# Substitutions in a minibinder against a DUF86 domain-containing protein

The target is a DUF86 domain-containing protein.

Target sequence: MSDKNPIIFLEHIIESIECIDEYLGGVSLAEFKSDKKTHDAVIRQLEIIGEAVKNLPEELRVKYTDLPWKEMAGLRDILIHHYFGVDLELTYEVVINDLKPIKEKIAVILNQLRSQ

Starting minibinder: SEQSGIALYLLYLYGQVGESPEFQRLLERYKEIKAETDPARKAALFRELRRQVEAFREEVDEERRRRQ

Folding the sequences together gives this model.
């Protein structure tokens, strides 16, 4: 059996989400759009999330169907091909609304794996 | 919530089809619904939008499979 360690990649996903939360503490959409360092840092963390998901074993993705694995993996591809065209409002919406439920579900998976 | 996950689906679709007319229409609709002030109406509109986005995603994913 291939020894991809899913714990490491799941930890990377959580760490990236937490970095994004830190970058956006108190940051409005208008501030996000106008602050190139901030939105570039957030976009970089989204790429890291996508890459980490790409490295997860398929069996884990099949077992935990409550997570949008395909969409998360696709984050890597979006920014390679469309960096200057990416909609910053849409990006902001993902990070404000969609990442927290993902983080919570990843944390449950981690707790289960660590308890083994 | 009814809004949950729609933005992520749209960002995925952007990566697959870029600025296609259907993607742009769905994105514009998403932004319009965000401006809705009545919570019950907003939730109903997001429920419908989610179905449209999921249908478009299936169409995009099927088209990619045919090309591969």
């Amino acid at each position: 059996m291939s020894d991809k360690n899913p714990i490491i990649f799941l930890e990377h996903i959580i760490e990236s989400i937490e970095c994004i939360d830190e970058y956006l503490g108190g940051v409005s959409l208008a501030e996000f759009k106008s602050d190139k360092k901030t939105h570039d840092a957030v976009i970089r963390q989204l790429e890291i999330i996508g890459e980490a998901v790409k490295n997860l074993p398929e069996e884990l993705r099949v077992k935990y169907t409550d997570l949008p694995w395909k969409e998360m993996a696709g984050l890597r591809d979006i920014l390679i091909h469309h960096y200057f065209g990416v909609d910053l409002e849409l990006t902001y919406e993902v990070v404000i609304n969609d990442l927290k439920p993902i983080k919570e579900k990843i944390a449950v998976i981690l707790n289960q794996l660590r308890s083994q | 919530s009814e809004q949950s996950g729609i933005a992520l689906y749209l960002l995925y679709l952007y990566g697959q089809v870029g600025e296609s007319p259907e993607f742009q229409r769905l994105l514009e609709r998403y932004k319009e619904i965000k401006a809705e002030t009545d919570p019950a109406r907003k939730a109903a509109l997001f429920r419908e939008l989610r179905r449209q986005v999921e249908a478009f995603r299936e169409e995009v994913d099927e088209e990619r499979r045919r090309r591969q």

All structures and effects described here were computed, not measured by experiment.

## L10->V and L11->Y

Combining L10->V and L11->Y in the binder's first helix decreased predicted affinity. V10 still touched target L90, while Y11 kept the leucine's packing against target L75, I78, L90 and V94 and added a hydrogen bond to T91. However, binder L8, Y14 and L27 lost packing against target V94, V86 and L90, respectively. The larger ring may have displaced its neighbors, although the two substitutions cannot be judged separately.

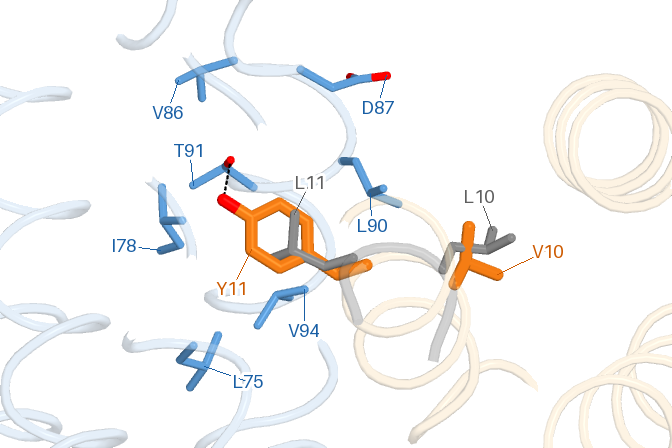
L10->V and L11->Y near target L75, I78, L90, T91 and V94, with old side chains gray, new ones orange and target residues blue. Dashes in these pictures mark polar contacts in a single prediction; the text counts only contacts that most of the models share.

## L10->E

L10->E was predicted to be harmful. The binder adopted a different pose, in which E10 lay against target E71 and I78 instead of L90. A carboxylate is costly to bury against a leucine, which may explain why the original arrangement was lost.

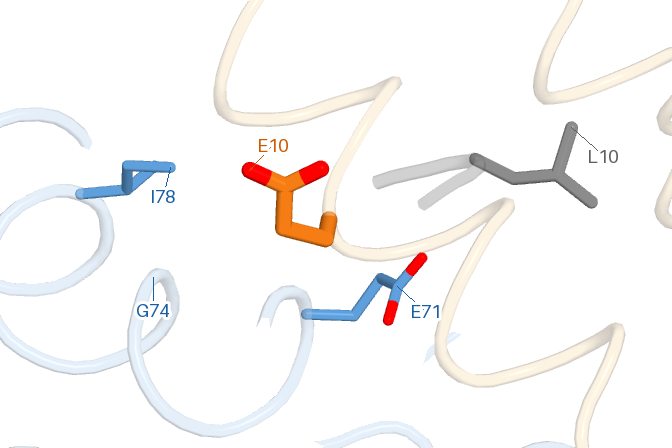
L10->E near target E71, G74 and I78, with the old binder laid onto the new pose.

## A7->M and L10->M

Predicted affinity fell with A7->M and L10->M together. Binder A7 had rested on target E93 and V94; M7 also reached L90 and formed a backbone hydrogen bond to D98. M10, however, only grazed L90. Binder Y14 gained contact with L90, but L8 lost packing against target V94 and D98, and K31 lost its salt bridge to target D87. The added reach apparently did not repay the disturbance.

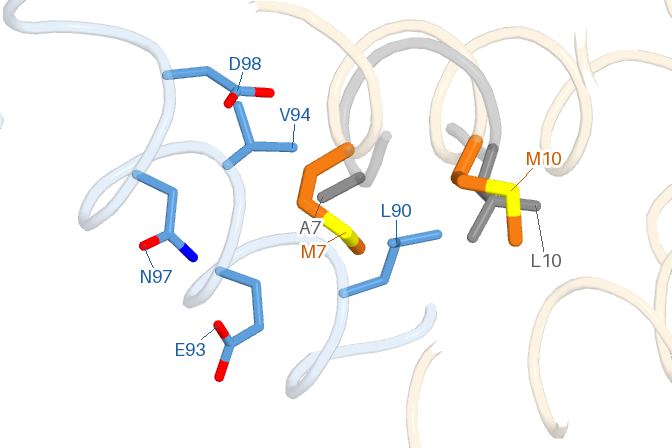
A7->M and L10->M beside target L90, E93, V94 and D98.

## L8->F

L8->F left predicted affinity essentially unchanged. Binder L8 had packed against target P68, E71, V94 and D98, and the phenyl ring extended this to M72, L75 and I102. The residue's backbone hydrogen bond to D98 disappeared, as did the packing of binder A7 and K31. Gains and losses seem to have cancelled, and leucine stayed.

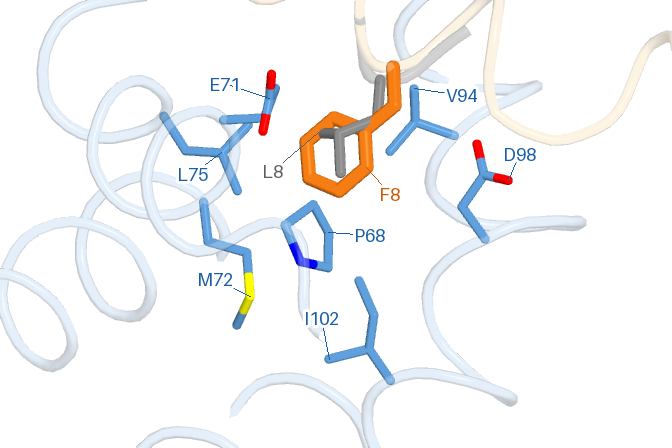
L8->F among target P68, E71, M72, L75, V94, D98 and I102.

## K31->L

In the binder's second helix, K31->L was predicted to be harmless but brought no gain. Leucine preserved the packing against target E89 while giving up the salt bridges to D87 and E89. Those ion pairs probably contributed little, as is common where water competes for the charges.

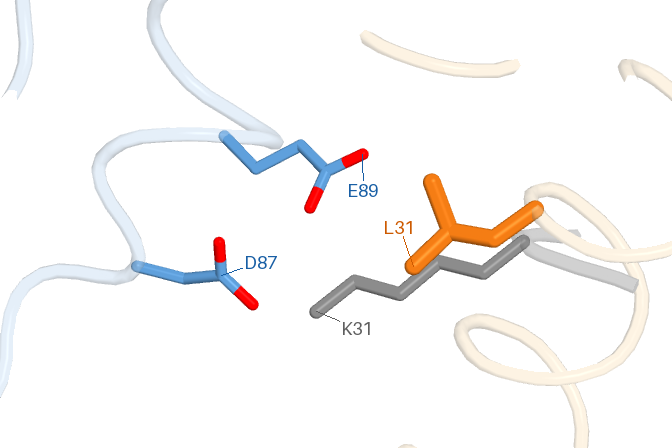
K31->L beside target D87 and E89.

## L8->D

L8->D caused a large decrease in predicted affinity, and the binder could no longer be placed reliably on the target. Leucine had occupied a largely nonpolar site flanked by target E71 and D98. Aspartate would both remove hydrophobic surface and bring negative charge near these acids, a plausible reason why it failed where phenylalanine was tolerated.

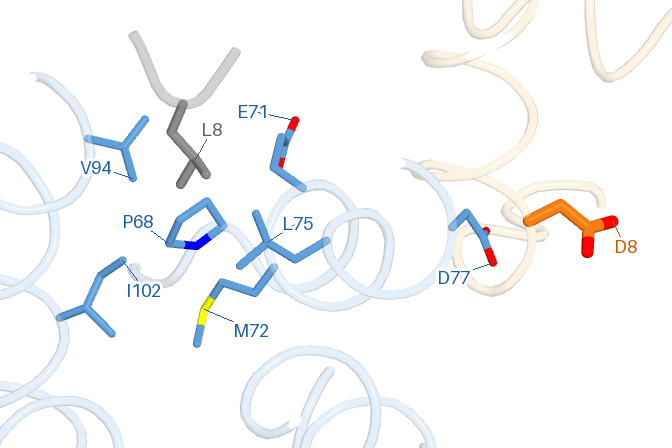
L8->D near target P68, E71, L75 and V94, with the variant laid onto the earlier design's pose.

## S4->K

S4->K, in the binder's N-terminal loop, was neutral for predicted affinity. Serine had only brushed target D98, whereas lysine lay against P101. Packing was lost between binder L8 and target D98, and between binder K31 and target E89, so the new contact came with no net benefit.

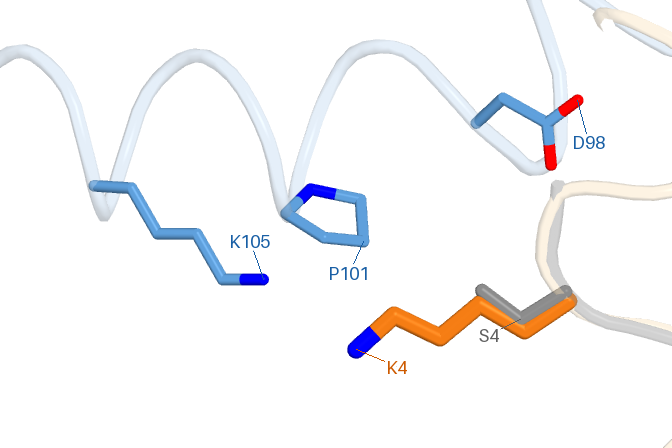
S4->K near target D98, P101 and K105.

## R57->D

Predicted affinity increased with R57->D in the binder's third helix. Arginine had paired with target E71 but also stood close to the positive K70. Aspartate formed a salt bridge with K70, which binder D61 ceased to do. Turning a repulsion into an attraction probably outweighed the lost pairings. This variant became the best design so far and the basis for further substitutions.

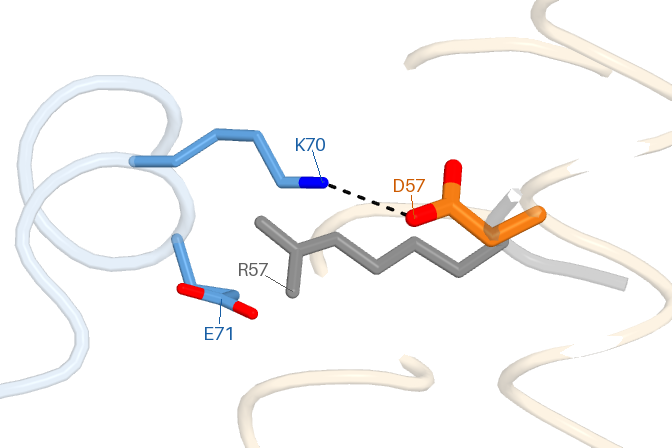
R57->D opposite target K70 and E71.

## S4->E

Added to the D57 design, S4->E made no appreciable difference to predicted affinity. Glutamate, like lysine, reached target P101 but formed no salt bridge. The similar outcomes for opposite charges suggested a permissive position.

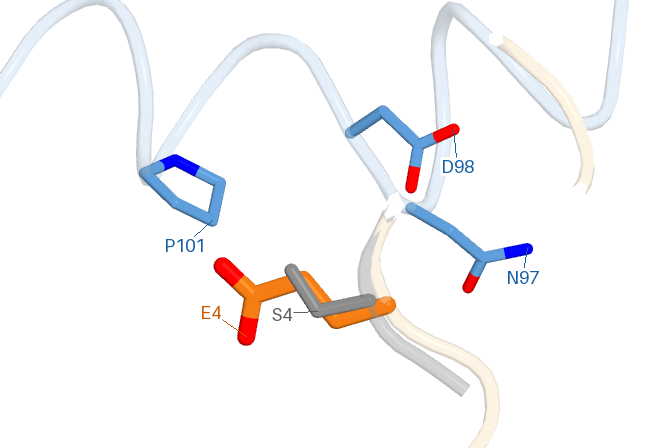
S4->E near target N97, D98 and P101.

## S4->D

The shorter acid introduced by S4->D was also predicted to be harmless. Like serine, it made only glancing contact with target D98, and it offered no advantage over the best design so far.

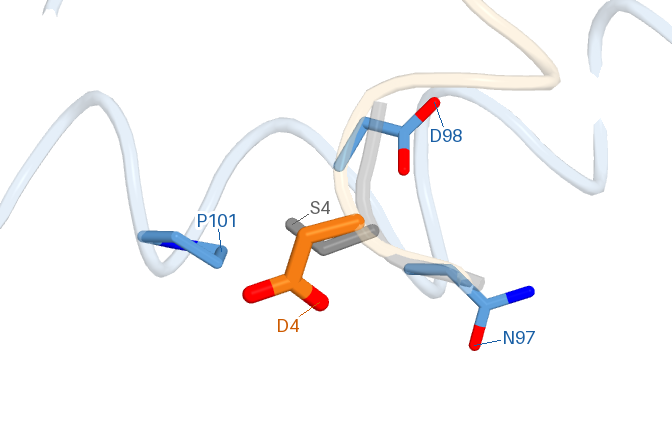
S4->D near target N97, D98 and P101.

## S4->E and K31->Y

Together, S4->E and K31->Y were predicted to be helpful. Binder E4 packed against target P101 and this time formed a salt bridge with K105. Y31 exchanged the lysine's salt bridges for packing across target E89 and E93, whose aliphatic portions can support an aromatic ring. Binder Y14 lost a hydrogen bond to the backbone of target V86, and L27 lost contact with target D87.

Since S4->E alone had been neutral, tyrosine may have mattered, but it was not tested alone and the K105 pairing was also new. Both substitutions were carried forward.

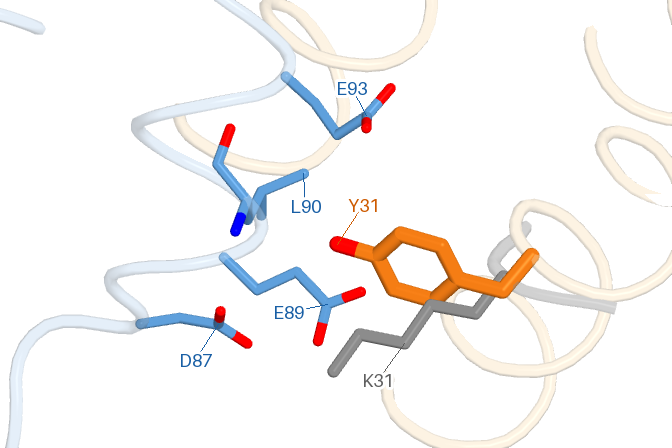
K31->Y beside target D87, E89, L90 and E93.

## Y30->I

Y30->I lowered predicted affinity relative to the best design so far. Binder Y30 had both packed against target E93 and hydrogen-bonded to it; the shorter isoleucine, lacking a hydroxyl, scarcely reached it. New contacts from binder F23 to target L90 and from binder Y31 to the backbone of target E89 apparently did not compensate.

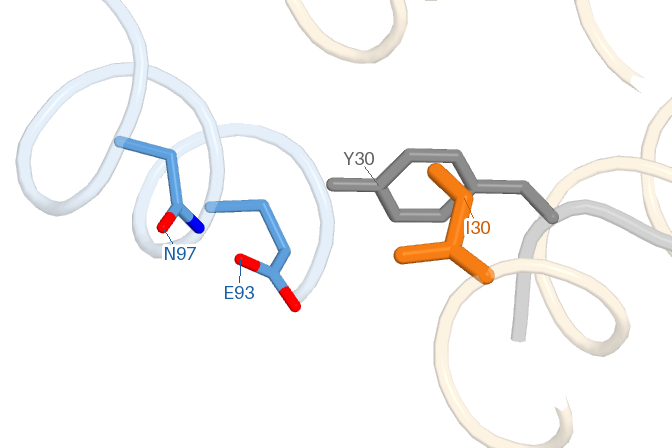
Y30->I near target E93 and N97.

## Y9->K and Y14->Q

The pair Y9->K and Y14->Q raised predicted affinity. Binder K9 kept the tyrosine's packing against target E71 and added a salt bridge, despite lying near target K70. Binder Y14 had touched target H81 and hydrogen-bonded to the G85 backbone; Q14 instead packed against and hydrogen-bonded to H82 and D87. An amide can both donate and accept hydrogen bonds, which suits this polar loop.

Binder D61 also regained its salt bridge to target K70, while D57 came near the like-charged E71. The gain could not be assigned to either substitution, and both entered the best design so far.

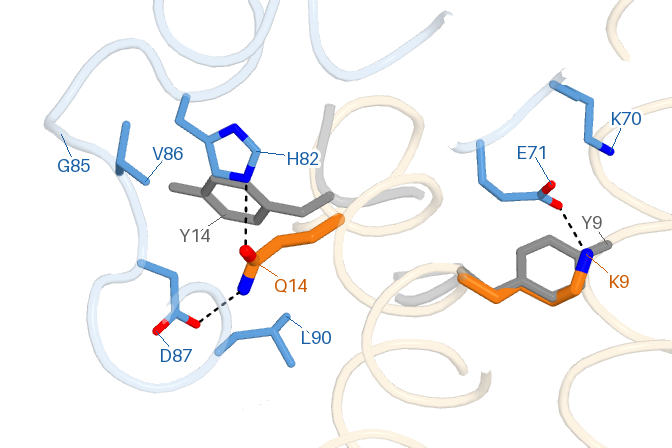
Y9->K and Y14->Q with target K70, E71, H82 and D87.

## A7->L

Predicted affinity dropped sharply with A7->L. Leucine touched target E93 and N97 but lost the alanine's contact with V94. Nearby, binder E4 lost its salt bridge to target K105, G5 its backbone hydrogen bond to D98, and L8 its packing on V94. The extra bulk probably kept this end of the helix from seating closely.

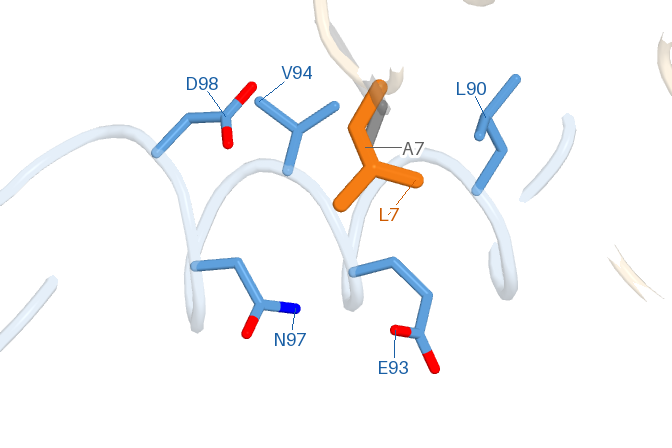
A7->L near target E93, V94, N97 and D98.

## I6->F and L10->F

Introducing I6->F with L10->F was predicted to be harmful. Neither ring found a new partner: F6 still only skimmed target D98, and F10 still lay on L90. Binder L11 lost contact with target V94, and binder Y31 lost a hydrogen bond it had been making to the L90 backbone. Crowding is a possible cause, though neither substitution was isolated.

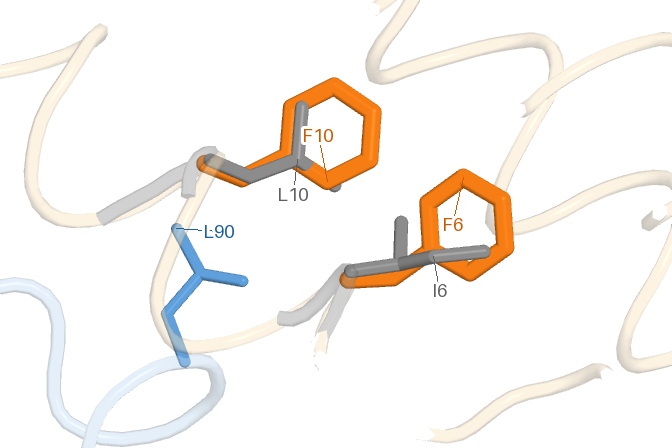
I6->F and L10->F with target L90.

## A7->V and K34->V

A large decrease in predicted affinity followed A7->V and K34->V. Binder V7 kept the alanine's contacts, reached target L90 and made a backbone hydrogen bond to D98. V34, however, had no lasting target contact, whereas lysine had packed against E93 and formed a salt bridge with it. Binder L10 and Y31 also lost their interactions with target L90. Losing the lysine, crowding at position 7, or both could have been responsible.

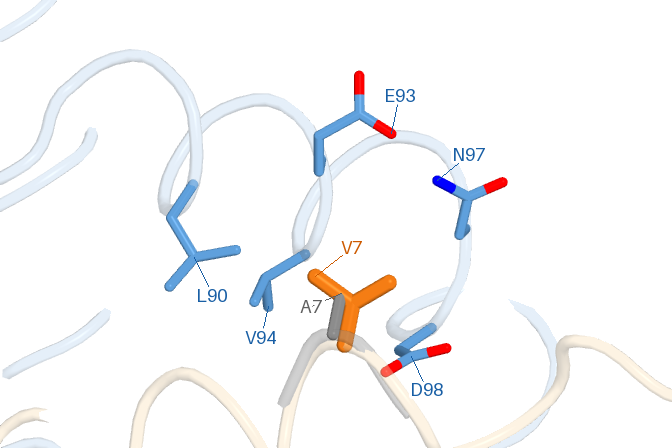
A7->V beside target L90, E93, V94 and D98.

## The final design and what the target favors

The best design overall carried S4->E, Y9->K, Y14->Q, K31->Y and R57->D. Its interface was modelled with confidence, and its predicted affinity was far higher than that of the starting design.

Final sequence: SEQEGIALKLLYLQGQVGESPEFQRLLERYYEIKAETDPARKAALFRELRRQVEAFDEEVDEERRRRQ

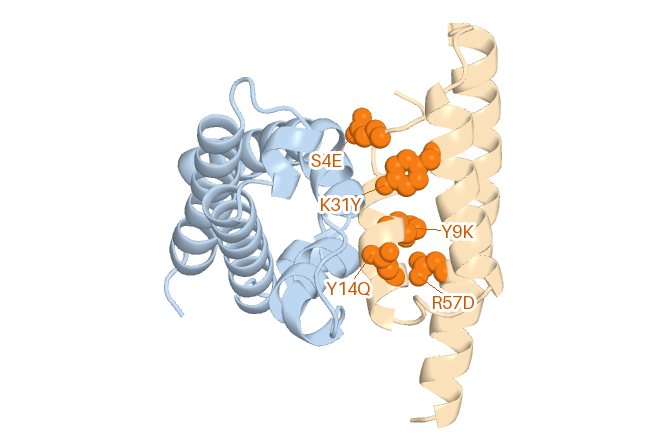
The final complex, with the target pale blue, the binder pale orange and side chains that differ from the start as orange spheres.

The predictions favored a closely fitted nonpolar core on the binder's first helix. Position 8 needed a hydrophobic side chain, leucine or phenylalanine, in the site around target P68, L75 and V94. Leucines at 10 and 11 suited target L90 and V94, and alanine suited position 7. Every variant with a larger residue at 7 fared worse, although only leucine was tested alone.

Around this core, the predictions favored complementary polar groups: aspartate at 57 facing target K70 and, as a pair, lysine at 9 by target E71 and glutamine at 14 by target H82 and D87. Binder Y30, Y31 and K34 together covered target E93. Position 4 tolerated either charge, with glutamate helpful only alongside Y31.

The changes to avoid, by these predictions, were acids at 8 or 10, bulk at 7, and short aliphatic residues at 30 and possibly 34. New contacts brought no predicted benefit in several variants where neighboring residues lost theirs.